# Mutating a minibinder against acyl-CoA thioesterase

The starting design is a 71-residue minibinder that lays its first strand alongside a strand of its target, an acyl-CoA thioesterase. All structures and binding outcomes here are computational predictions, and none has been measured.

Target sequence: MVEGFNFSIHIKPRYGDVDYLGHVNNVIYLRYFEEGRFEYCKALNFLTPGDSPVSFIILDNYCKYEKAITFHDRVDLHVRIAEHGNKSFRFEYLMLLAGTDEVVATGYSTAVAYDYEKKRSVPIPEDAKQRMLEFESGDNRRKVVE

Starting binder: GNFENYELLSFLLPIDADEEDAEKKIKKIKKEAKKRGHKVIEIEPLGNFLEVFLLIPNETPESVIKAFKSI

The predicted pose of the binder on its target:
């Protein structure tokens, strides 16, 4: 069990993800984070037009590497929304070697609620905040998405 | 093999639509990164922004973003 996280996806690094030394390229870890964020938002119902209570953009991404991995490795990427302010919220990531507690990488993405028509940030809608809180308090643990 | 811990940060910088092309902004970004000891991995256009990817040894993400937004 990974304390504080109740959602994860399984990532299978591909041969094309590695550099000439056989290790997954550093920028590719952010693409893994993006994949996990996408699946998390699908589960939260933040991606379906007409059903999503919020639009947002990603302002920044941060990744701290702890262990190099290759295309022979399998990893579990845990994703949560750990905090939110008036307009912004933060996705947090914890990447482990599959089936272990060994940390491969950690990081976050800063999202801001955004009005695409007016091209400006907006306060997070209250129903979006409630959906985030309910998702994080619910029993979503052990979800594995291929 | 020795694995060095790396910290990768990406963030958005706006491009002024009434000003110079993105290449001048890219040069400023590269100059600031070199001054601070960062390695530029990638700079990509994304709509009205440049998305900047840096390795940032021994500096907080917040400090880096603040510095680059002021150039």
């Amino acid at each position: 069990m990974v304390e504080g996280f109740n959602f994860s996806i399984h990532i299978k690094p591909r041969y094309g993800d590695v550099d000439y030394l056989g290790h997954v390229n550093n920028v590719i870890y952010l693409r893994y984070f993006e994949e996990g964020r996408f699946e998390y938002c699908k589960a939260l119902n933040f991606l379906t037009p007409g059903d999503s209570p919020v639009s947002f953009i990603i302002l920044d991404n941060y990744c701290k590497y702890e262990k190099a991995i290759t295309f022979h490795d399998r990893v579990d990427l845990h994703v949560r929304i750990a905090e939110h302010g008036n307009k912004s919220f933060r996705f947090e990531y914890l990447m482990l070697l599959a089936g272990t507690d060994e940390v491969v990488a950690t990081g976050y993405s800063t999202a801001v609620a955004y009005d695409y028509e007016k091209k400006r940030s907006v306060p997070i809608p209250e129903d979006a905040k409630q959906r985030m809180l309910e998702f994080e308090s619910g029993d979503n643990r052990r979800k594995v998405v291929e | 093999g020795n694995f060095e811990n790396y910290e990768l940060l990406s963030f958005l910088l706006p491009i002024d639509a009434d000003e110079e092309d993105a290449e001048k902004k890219i040069k400023k970004i590269k100059k600031e990164a070199k001054k601070r000891g960062h390695k530029v991995i990638e700079i990509e256009p994304l709509g009205n922004f440049l998305e900047v990817f840096l390795l940032i040894p021994n500096e907080t993400p917040e400090s880096v973003i603040k510095a680059f937004k002021s150039i």

Binder Tyr6, Leu8, Ser10 and Leu12 form backbone hydrogen bonds with target Tyr65, Cys63, Asn61 and Leu59, respectively. Binder Leu8 and Phe53 rest against Val27 and Leu30 on a target helix, while binder Glu7, Phe11, Pro61 and Ile65 cover the surface around target Asp60 and Tyr62. Each step mutates the current lead, which is initially this design.

## Step 1: F11Q and E62A

F11Q with E62A gives a large predicted loss. Binder Phe11, in the first strand, lies against target Asp60, whereas glutamine only grazes it. In the binder's second helix, alanine gives up the faint contact of Glu62 with target Arg90 and Tyr108. Either change could be costly, and new contacts elsewhere do not compensate.

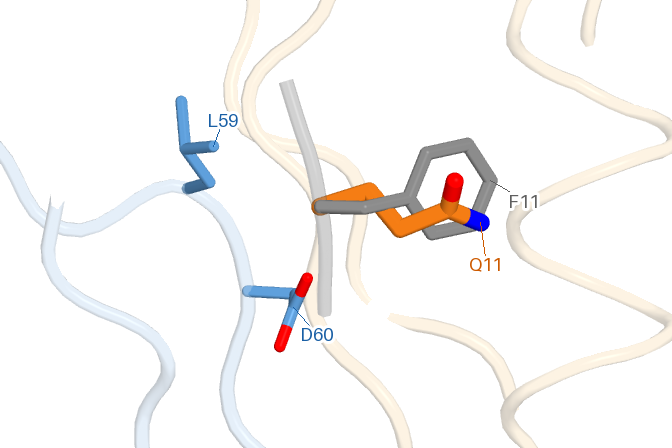
F11Q beside target Leu59 and Asp60, with the old side chain gray, the new one orange and target residues blue. Throughout, dashed lines are the polar contacts of just the one model drawn; the discussion ignores those that don't recur across predictions.

## Step 2: N5L and E42D

The predicted effect of N5L and E42D is negative. Binder loop residue Asn5 brushes target Tyr65 and Glu66, and second-strand Glu42 brushes target Val27. Neither replacement keeps a stable contact, but such marginal interactions explain little.

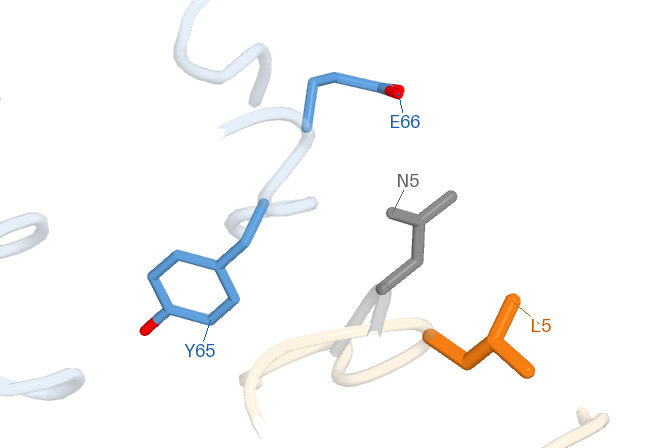
N5L near target Tyr65 and Glu66.

## Step 3: L8F and I56V

Combining L8F with I56V produces a large predicted loss. Binder Phe8 retains leucine's contacts with target Val27, Leu30, Cys63 and Tyr65, and binder position 56 stays off the interface. However, binder Tyr6 parts from target Tyr65, and binder Phe53 from target Val27. The bulkier ring may displace its neighbours.

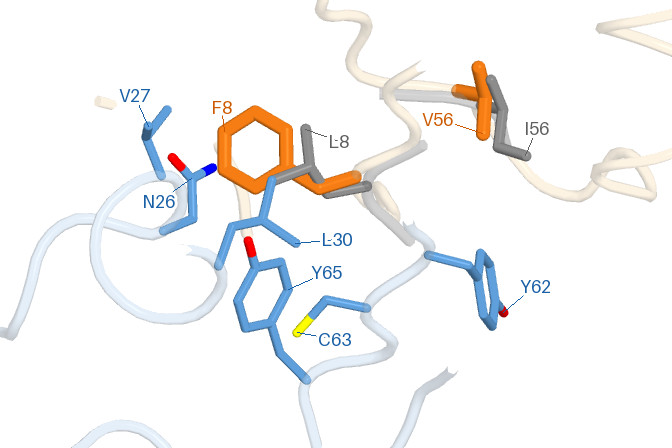
L8F and I56V, with target Val27, Leu30, Cys63 and Tyr65.

## Step 4: E7M and L8F

E7M together with L8F gives a predicted loss. Binder Met7 still lies against target Tyr62 and Lys64 but lacks glutamate's hydrogen bond to that tyrosine. Binder Phe8 misses target Val27, and binder Tyr6 and Phe53 lose the same contacts as in step 3. Both crowding and the missing carboxylate may contribute.

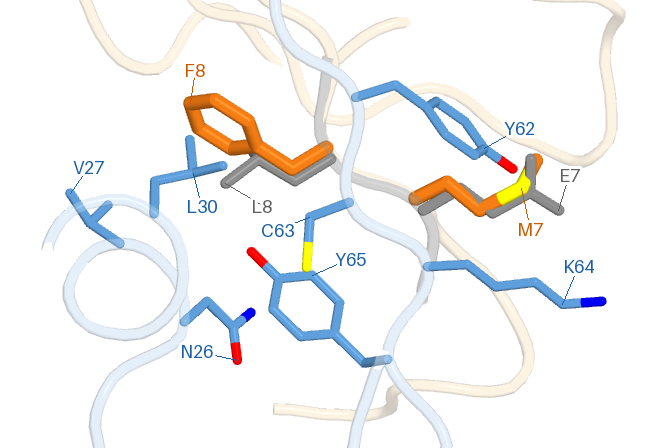
L8F and E7M among target Leu30, Tyr62, Lys64 and Tyr65.

## Step 5: L9W and N48W

For L9W and N48W, the predicted effect is strongly negative. Originally, binder Leu9 skims target Asp60, Asn61 and Tyr62, and binder loop residue Asn48 just reaches target Lys119. With two tryptophans the binder cannot be placed reliably, so contacts offer no explanation.

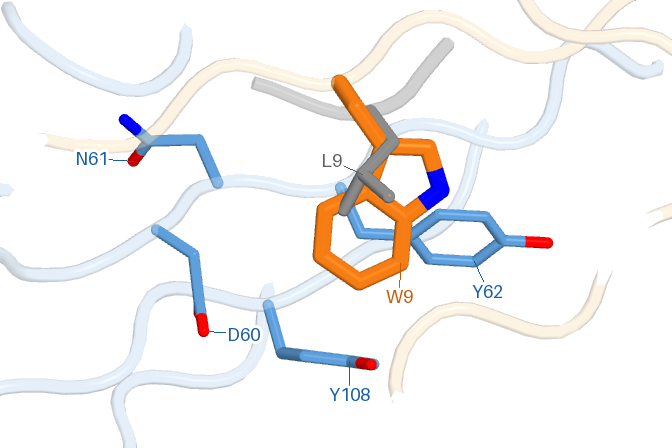
L9W near target Asp60, Asn61, Tyr62 and Tyr108.

## Step 6: F3Y and K30Y

F3Y and K30Y leave predicted binding about the same. Binder Phe3, in the N-terminal loop, rests on target Tyr65, Lys67 and Ala68, while tyrosine makes only glancing contacts with target Asp19, Asn26 and Tyr65. Position 30, in the binder's first helix, is outside the interface. The original ring packing appears dispensable, and the lead is unchanged.

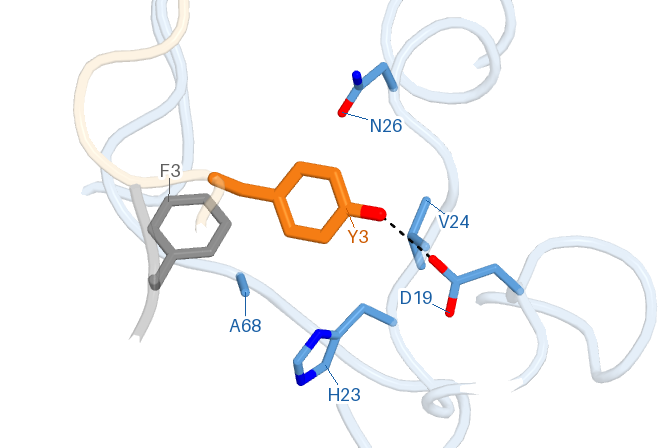
F3Y near target Asp19, Asn26 and Ala68, with the old binder superimposed on the new pose.

## Step 7: F3S and L8F

A predicted loss follows F3S with L8F. Binder Ser3 has no lasting target contact, and although Phe8 keeps leucine's partners, binder Phe53 again leaves target Val27. All three variants containing Phe8 share that defect and fare worse, which suggests that the ring is too large here.

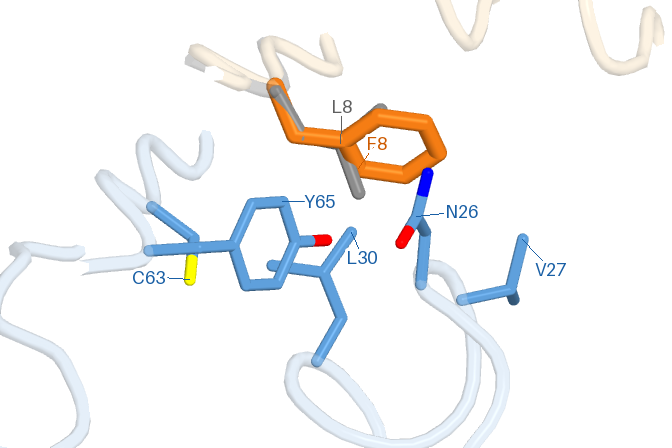
L8F against target Val27, Leu30, Cys63 and Tyr65.

## Step 8: E51L and E62I

E51L and E62I bring a large predicted loss. Binder Glu51, in the third strand, lightly touches target Asn61, as binder Glu62 does target Arg90 and Tyr108. Both hydrophobic replacements lose these contacts, and binder Leu12 no longer packs against target Leu59. As in step 1, removing a negative charge near the arginine may matter.

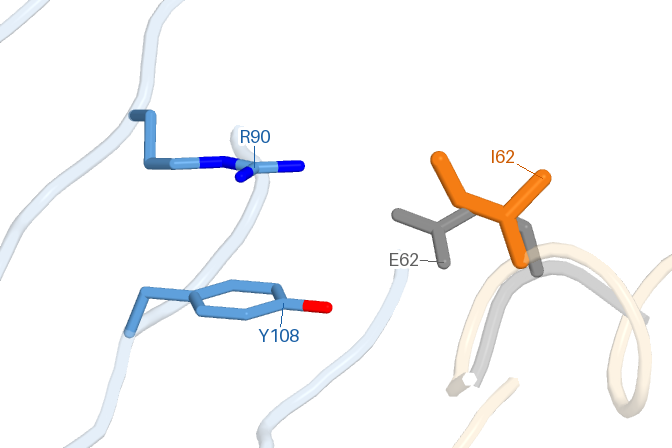
E62I beside target Arg90 and Tyr108.

## Step 9: F3L and I41M

The predicted effect of F3L with I41M is neutral. Binder Leu3 still meets target Tyr65 and Ala68, and second-strand Met41 sits more firmly on target Val27 than isoleucine does. The backbone of binder Gly1 gains a hydrogen bond to target His23, while binder Tyr6 loses packing with target Tyr65. These changes may cancel, and neither mutation is kept.

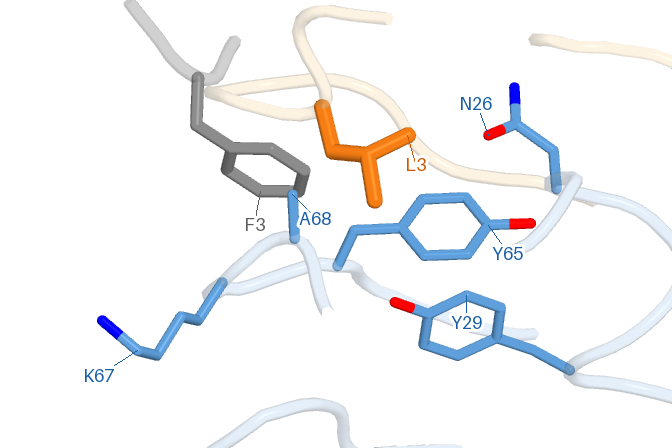
F3L near target Tyr65, Lys67 and Ala68, with the old binder superimposed on the new pose.

## Step 10: I56W and P61V

I56W and P61V result in a predicted loss. In the binder's second helix, Val61 contacts target Tyr62 and Tyr108 just as proline does, and third-strand Trp56 stays clear of the target. Binder Asn5 even gains a backbone hydrogen bond with target Tyr65, so the contacts do not account for the loss.

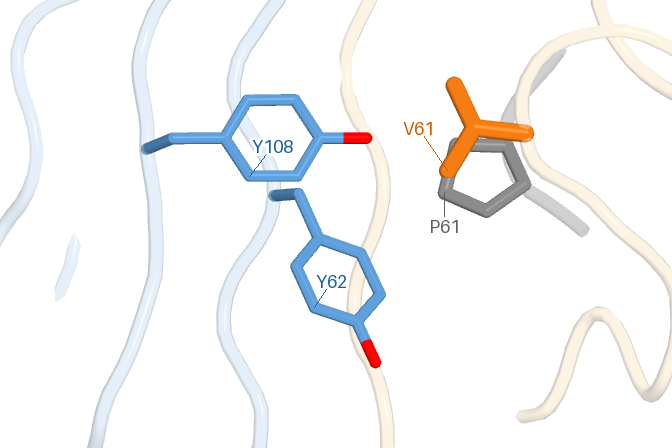
P61V against target Tyr62 and Tyr108.

## Step 11: E7D and T60D

E7D with T60D yields a predicted gain, and this variant becomes the current lead. Binder Asp7 preserves the hydrogen bond to target Tyr62 and the packing against target Tyr62 and Lys64, using a shorter side chain. Binder loop position 60 makes no stable contact before or after.

Nearby, binder Glu62 now forms a salt bridge with target Arg90. This may outweigh the separation of binder Tyr6 from target Tyr65 and of binder Pro61 from target Tyr108, although neither mutation can be credited alone.

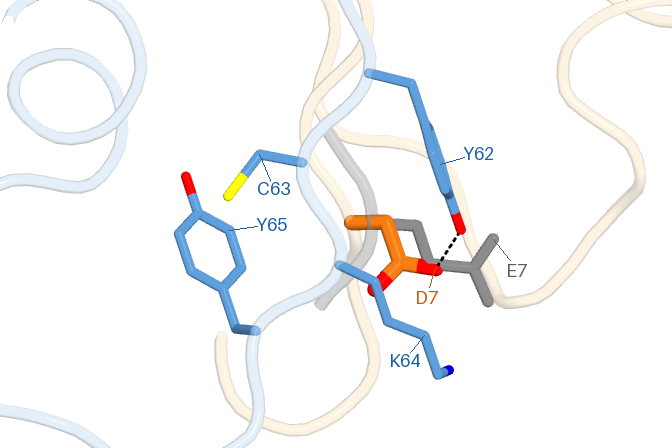
E7D alongside target Tyr62, Cys63, Lys64 and Tyr65.

## Step 12: D7L and F53M

D7L and F53M have a strongly negative predicted effect. Binder Leu7 keeps aspartate's packing but cannot hydrogen-bond to target Tyr62 through its side chain. In the third strand, binder Met53 touches target Val27 as well as Leu30, where the lead's Phe53 meets only the latter. Step 4 loses the same hydrogen bond, pointing to a need for an acceptor at position 7, though both steps include another mutation.

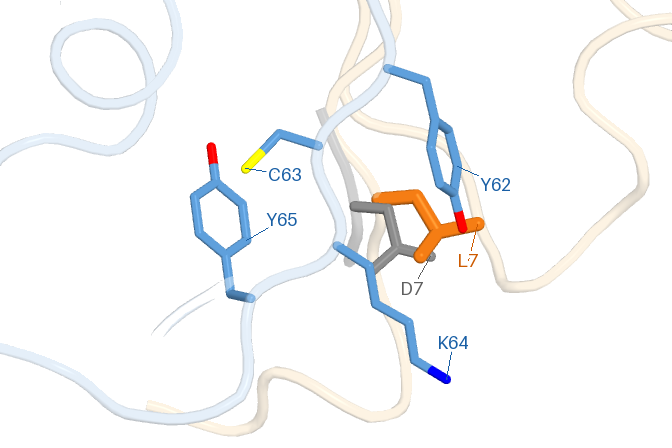
D7L alongside target Tyr62, Cys63, Lys64 and Tyr65.

## Step 13: L8A and I41A

The predicted effect of L8A and I41A is positive, and both join the current lead. Binder Ala8 gives up contact with target Tyr65 but keeps target Leu30 and the backbone bond to target Cys63. Binder Ala41, like isoleucine, rests on target Val27.

New hydrogen bonds link the backbones of binder Phe3 and Tyr6 to target Asn26, and binder Asp7 to the backbone of target Tyr65. Smaller side chains plausibly let the N-terminal loop settle against the target.

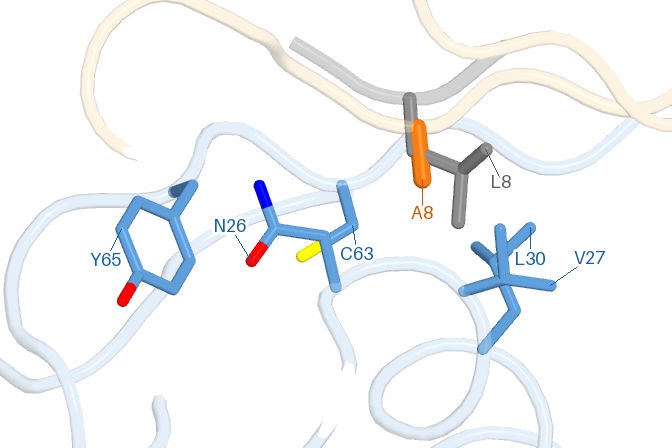
L8A among target Asn26, Val27, Leu30, Cys63 and Tyr65.

## Step 14: F3Y and E42K

F3Y with E42K makes no appreciable predicted difference and is not retained. Binder Tyr3 keeps phenylalanine's packing and backbone hydrogen bond with target Asn26. Lysine removes the lead's salt bridge between binder Glu42 and target Arg31, and binder Phe53 also leaves that arginine. These contacts seem to contribute little.

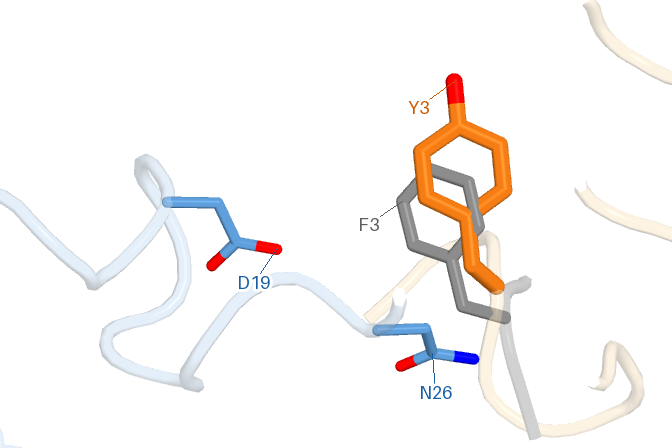
F3Y near target Asp19 and Asn26.

## Step 15: F3Y and E44L

Pairing F3Y with E44L is neutral in the prediction, so the lead stands. Binder Tyr3 again holds target Asn26, and second-strand position 44 has no stable target contact with either side chain. Binder Phe53 once more loses target Arg31 without evident cost.

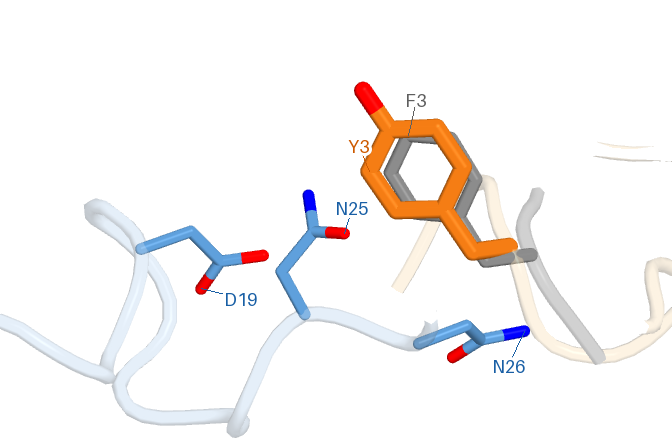
F3Y near target Asp19, Asn25 and Asn26.

## Step 16: F3T and E4D

F3T and E4D give neither a predicted gain nor a loss, and are not carried forward. Binder Thr3 loses the ring's packing against target Asn26 but preserves the backbone hydrogen bond, which requires no particular side chain. Binder Asp4 lies against target Tyr65, as glutamate does.

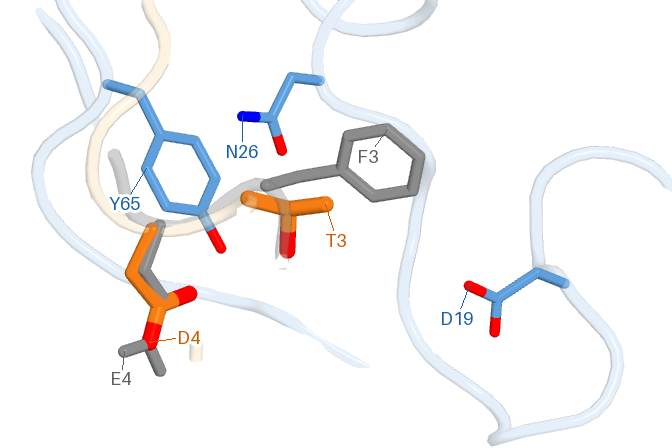
F3T and E4D with target Asp19, Asn26 and Tyr65.

## Step 17: A8L and I15V

A8L with I15V leads to a predicted loss. Restored binder Leu8 adds packing against target Val27 and Tyr65, yet the hydrogen bonds gained in step 13 disappear. Binder loop position 15 is off the interface in both forms. Because Ala41 remains, this partial reversal suggests that Ala8 is what permits those bonds, although an effect of I15V cannot be excluded.

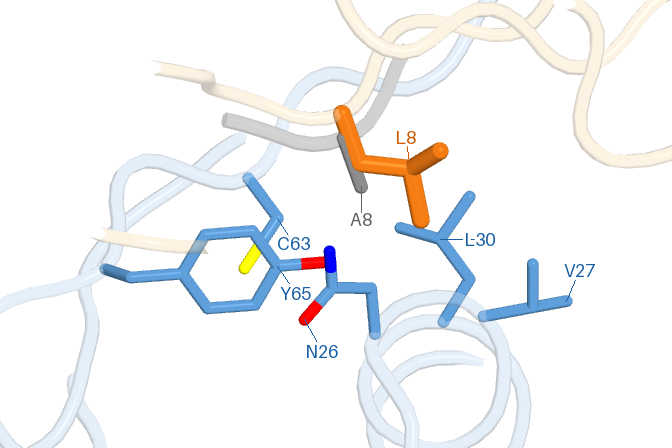
A8L among target Asn26, Val27, Leu30, Cys63 and Tyr65.

## Step 18: F3Y and E23K

With F3Y and E23K, predicted binding is essentially unchanged. Binder Tyr3 keeps the backbone hydrogen bond to target Asn26 while losing the packing there. The charge reversal falls in the binder's first helix, where neither residue engages the target.

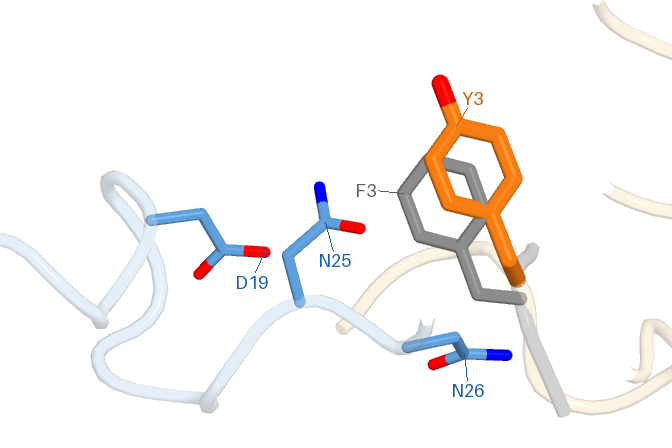
F3Y beside target Asp19, Asn25 and Asn26.

## The final design

The best design is the lead from step 13. It carries E7D, L8A, I41A and T60D, has a confidently modelled interface, and shows a large predicted gain over the start.

Final binder: GNFENYDALSFLLPIDADEEDAEKKIKKIKKEAKKRGHKVAEIEPLGNFLEVFLLIPNEDPESVIKAFKSI

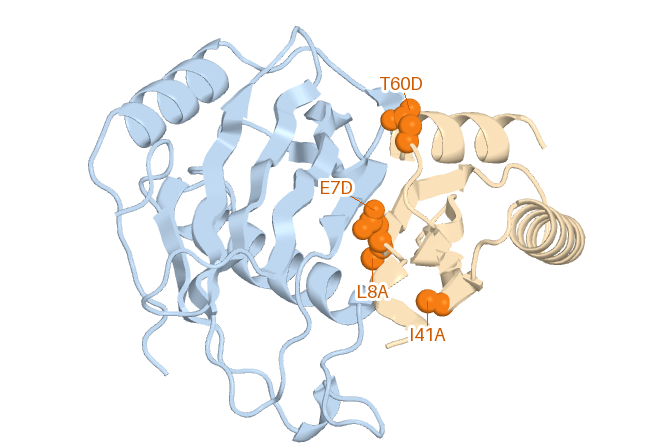
The final complex, with the target pale blue, the binder pale orange and side chains that differ from the start as orange spheres.

## What this target wants from a binder

The predictions favor a paired strand, with binder positions 8, 10 and 12 bonded through their backbones to target Cys63, Asn61 and Leu59. Around it, binder Leu9 and Pro61 cover target Tyr62, binder Phe11 and Ile65 cover target Asp60, and binder Leu12 and Phe49 meet target Ile57.

At binder position 7, they favor a carboxylate, aspartate in the best design, that can hydrogen-bond to target Tyr62. At position 8 they favor alanine, which appears to let the binder's loop reach target Asn26. Binder Glu62 opposite target Arg90 also seems worth keeping. Binder Ala41 and Asp60 accompany the gains, but their separate contributions are unknown.

Binder position 3 tolerates several side chains, and the salt bridge to target Arg31 appears optional. Since mutations come in pairs, the cautions are inferences: avoid bulk at binder position 8, hydrophobic replacements at 7 or 62, and tryptophans at 9 and 48 together.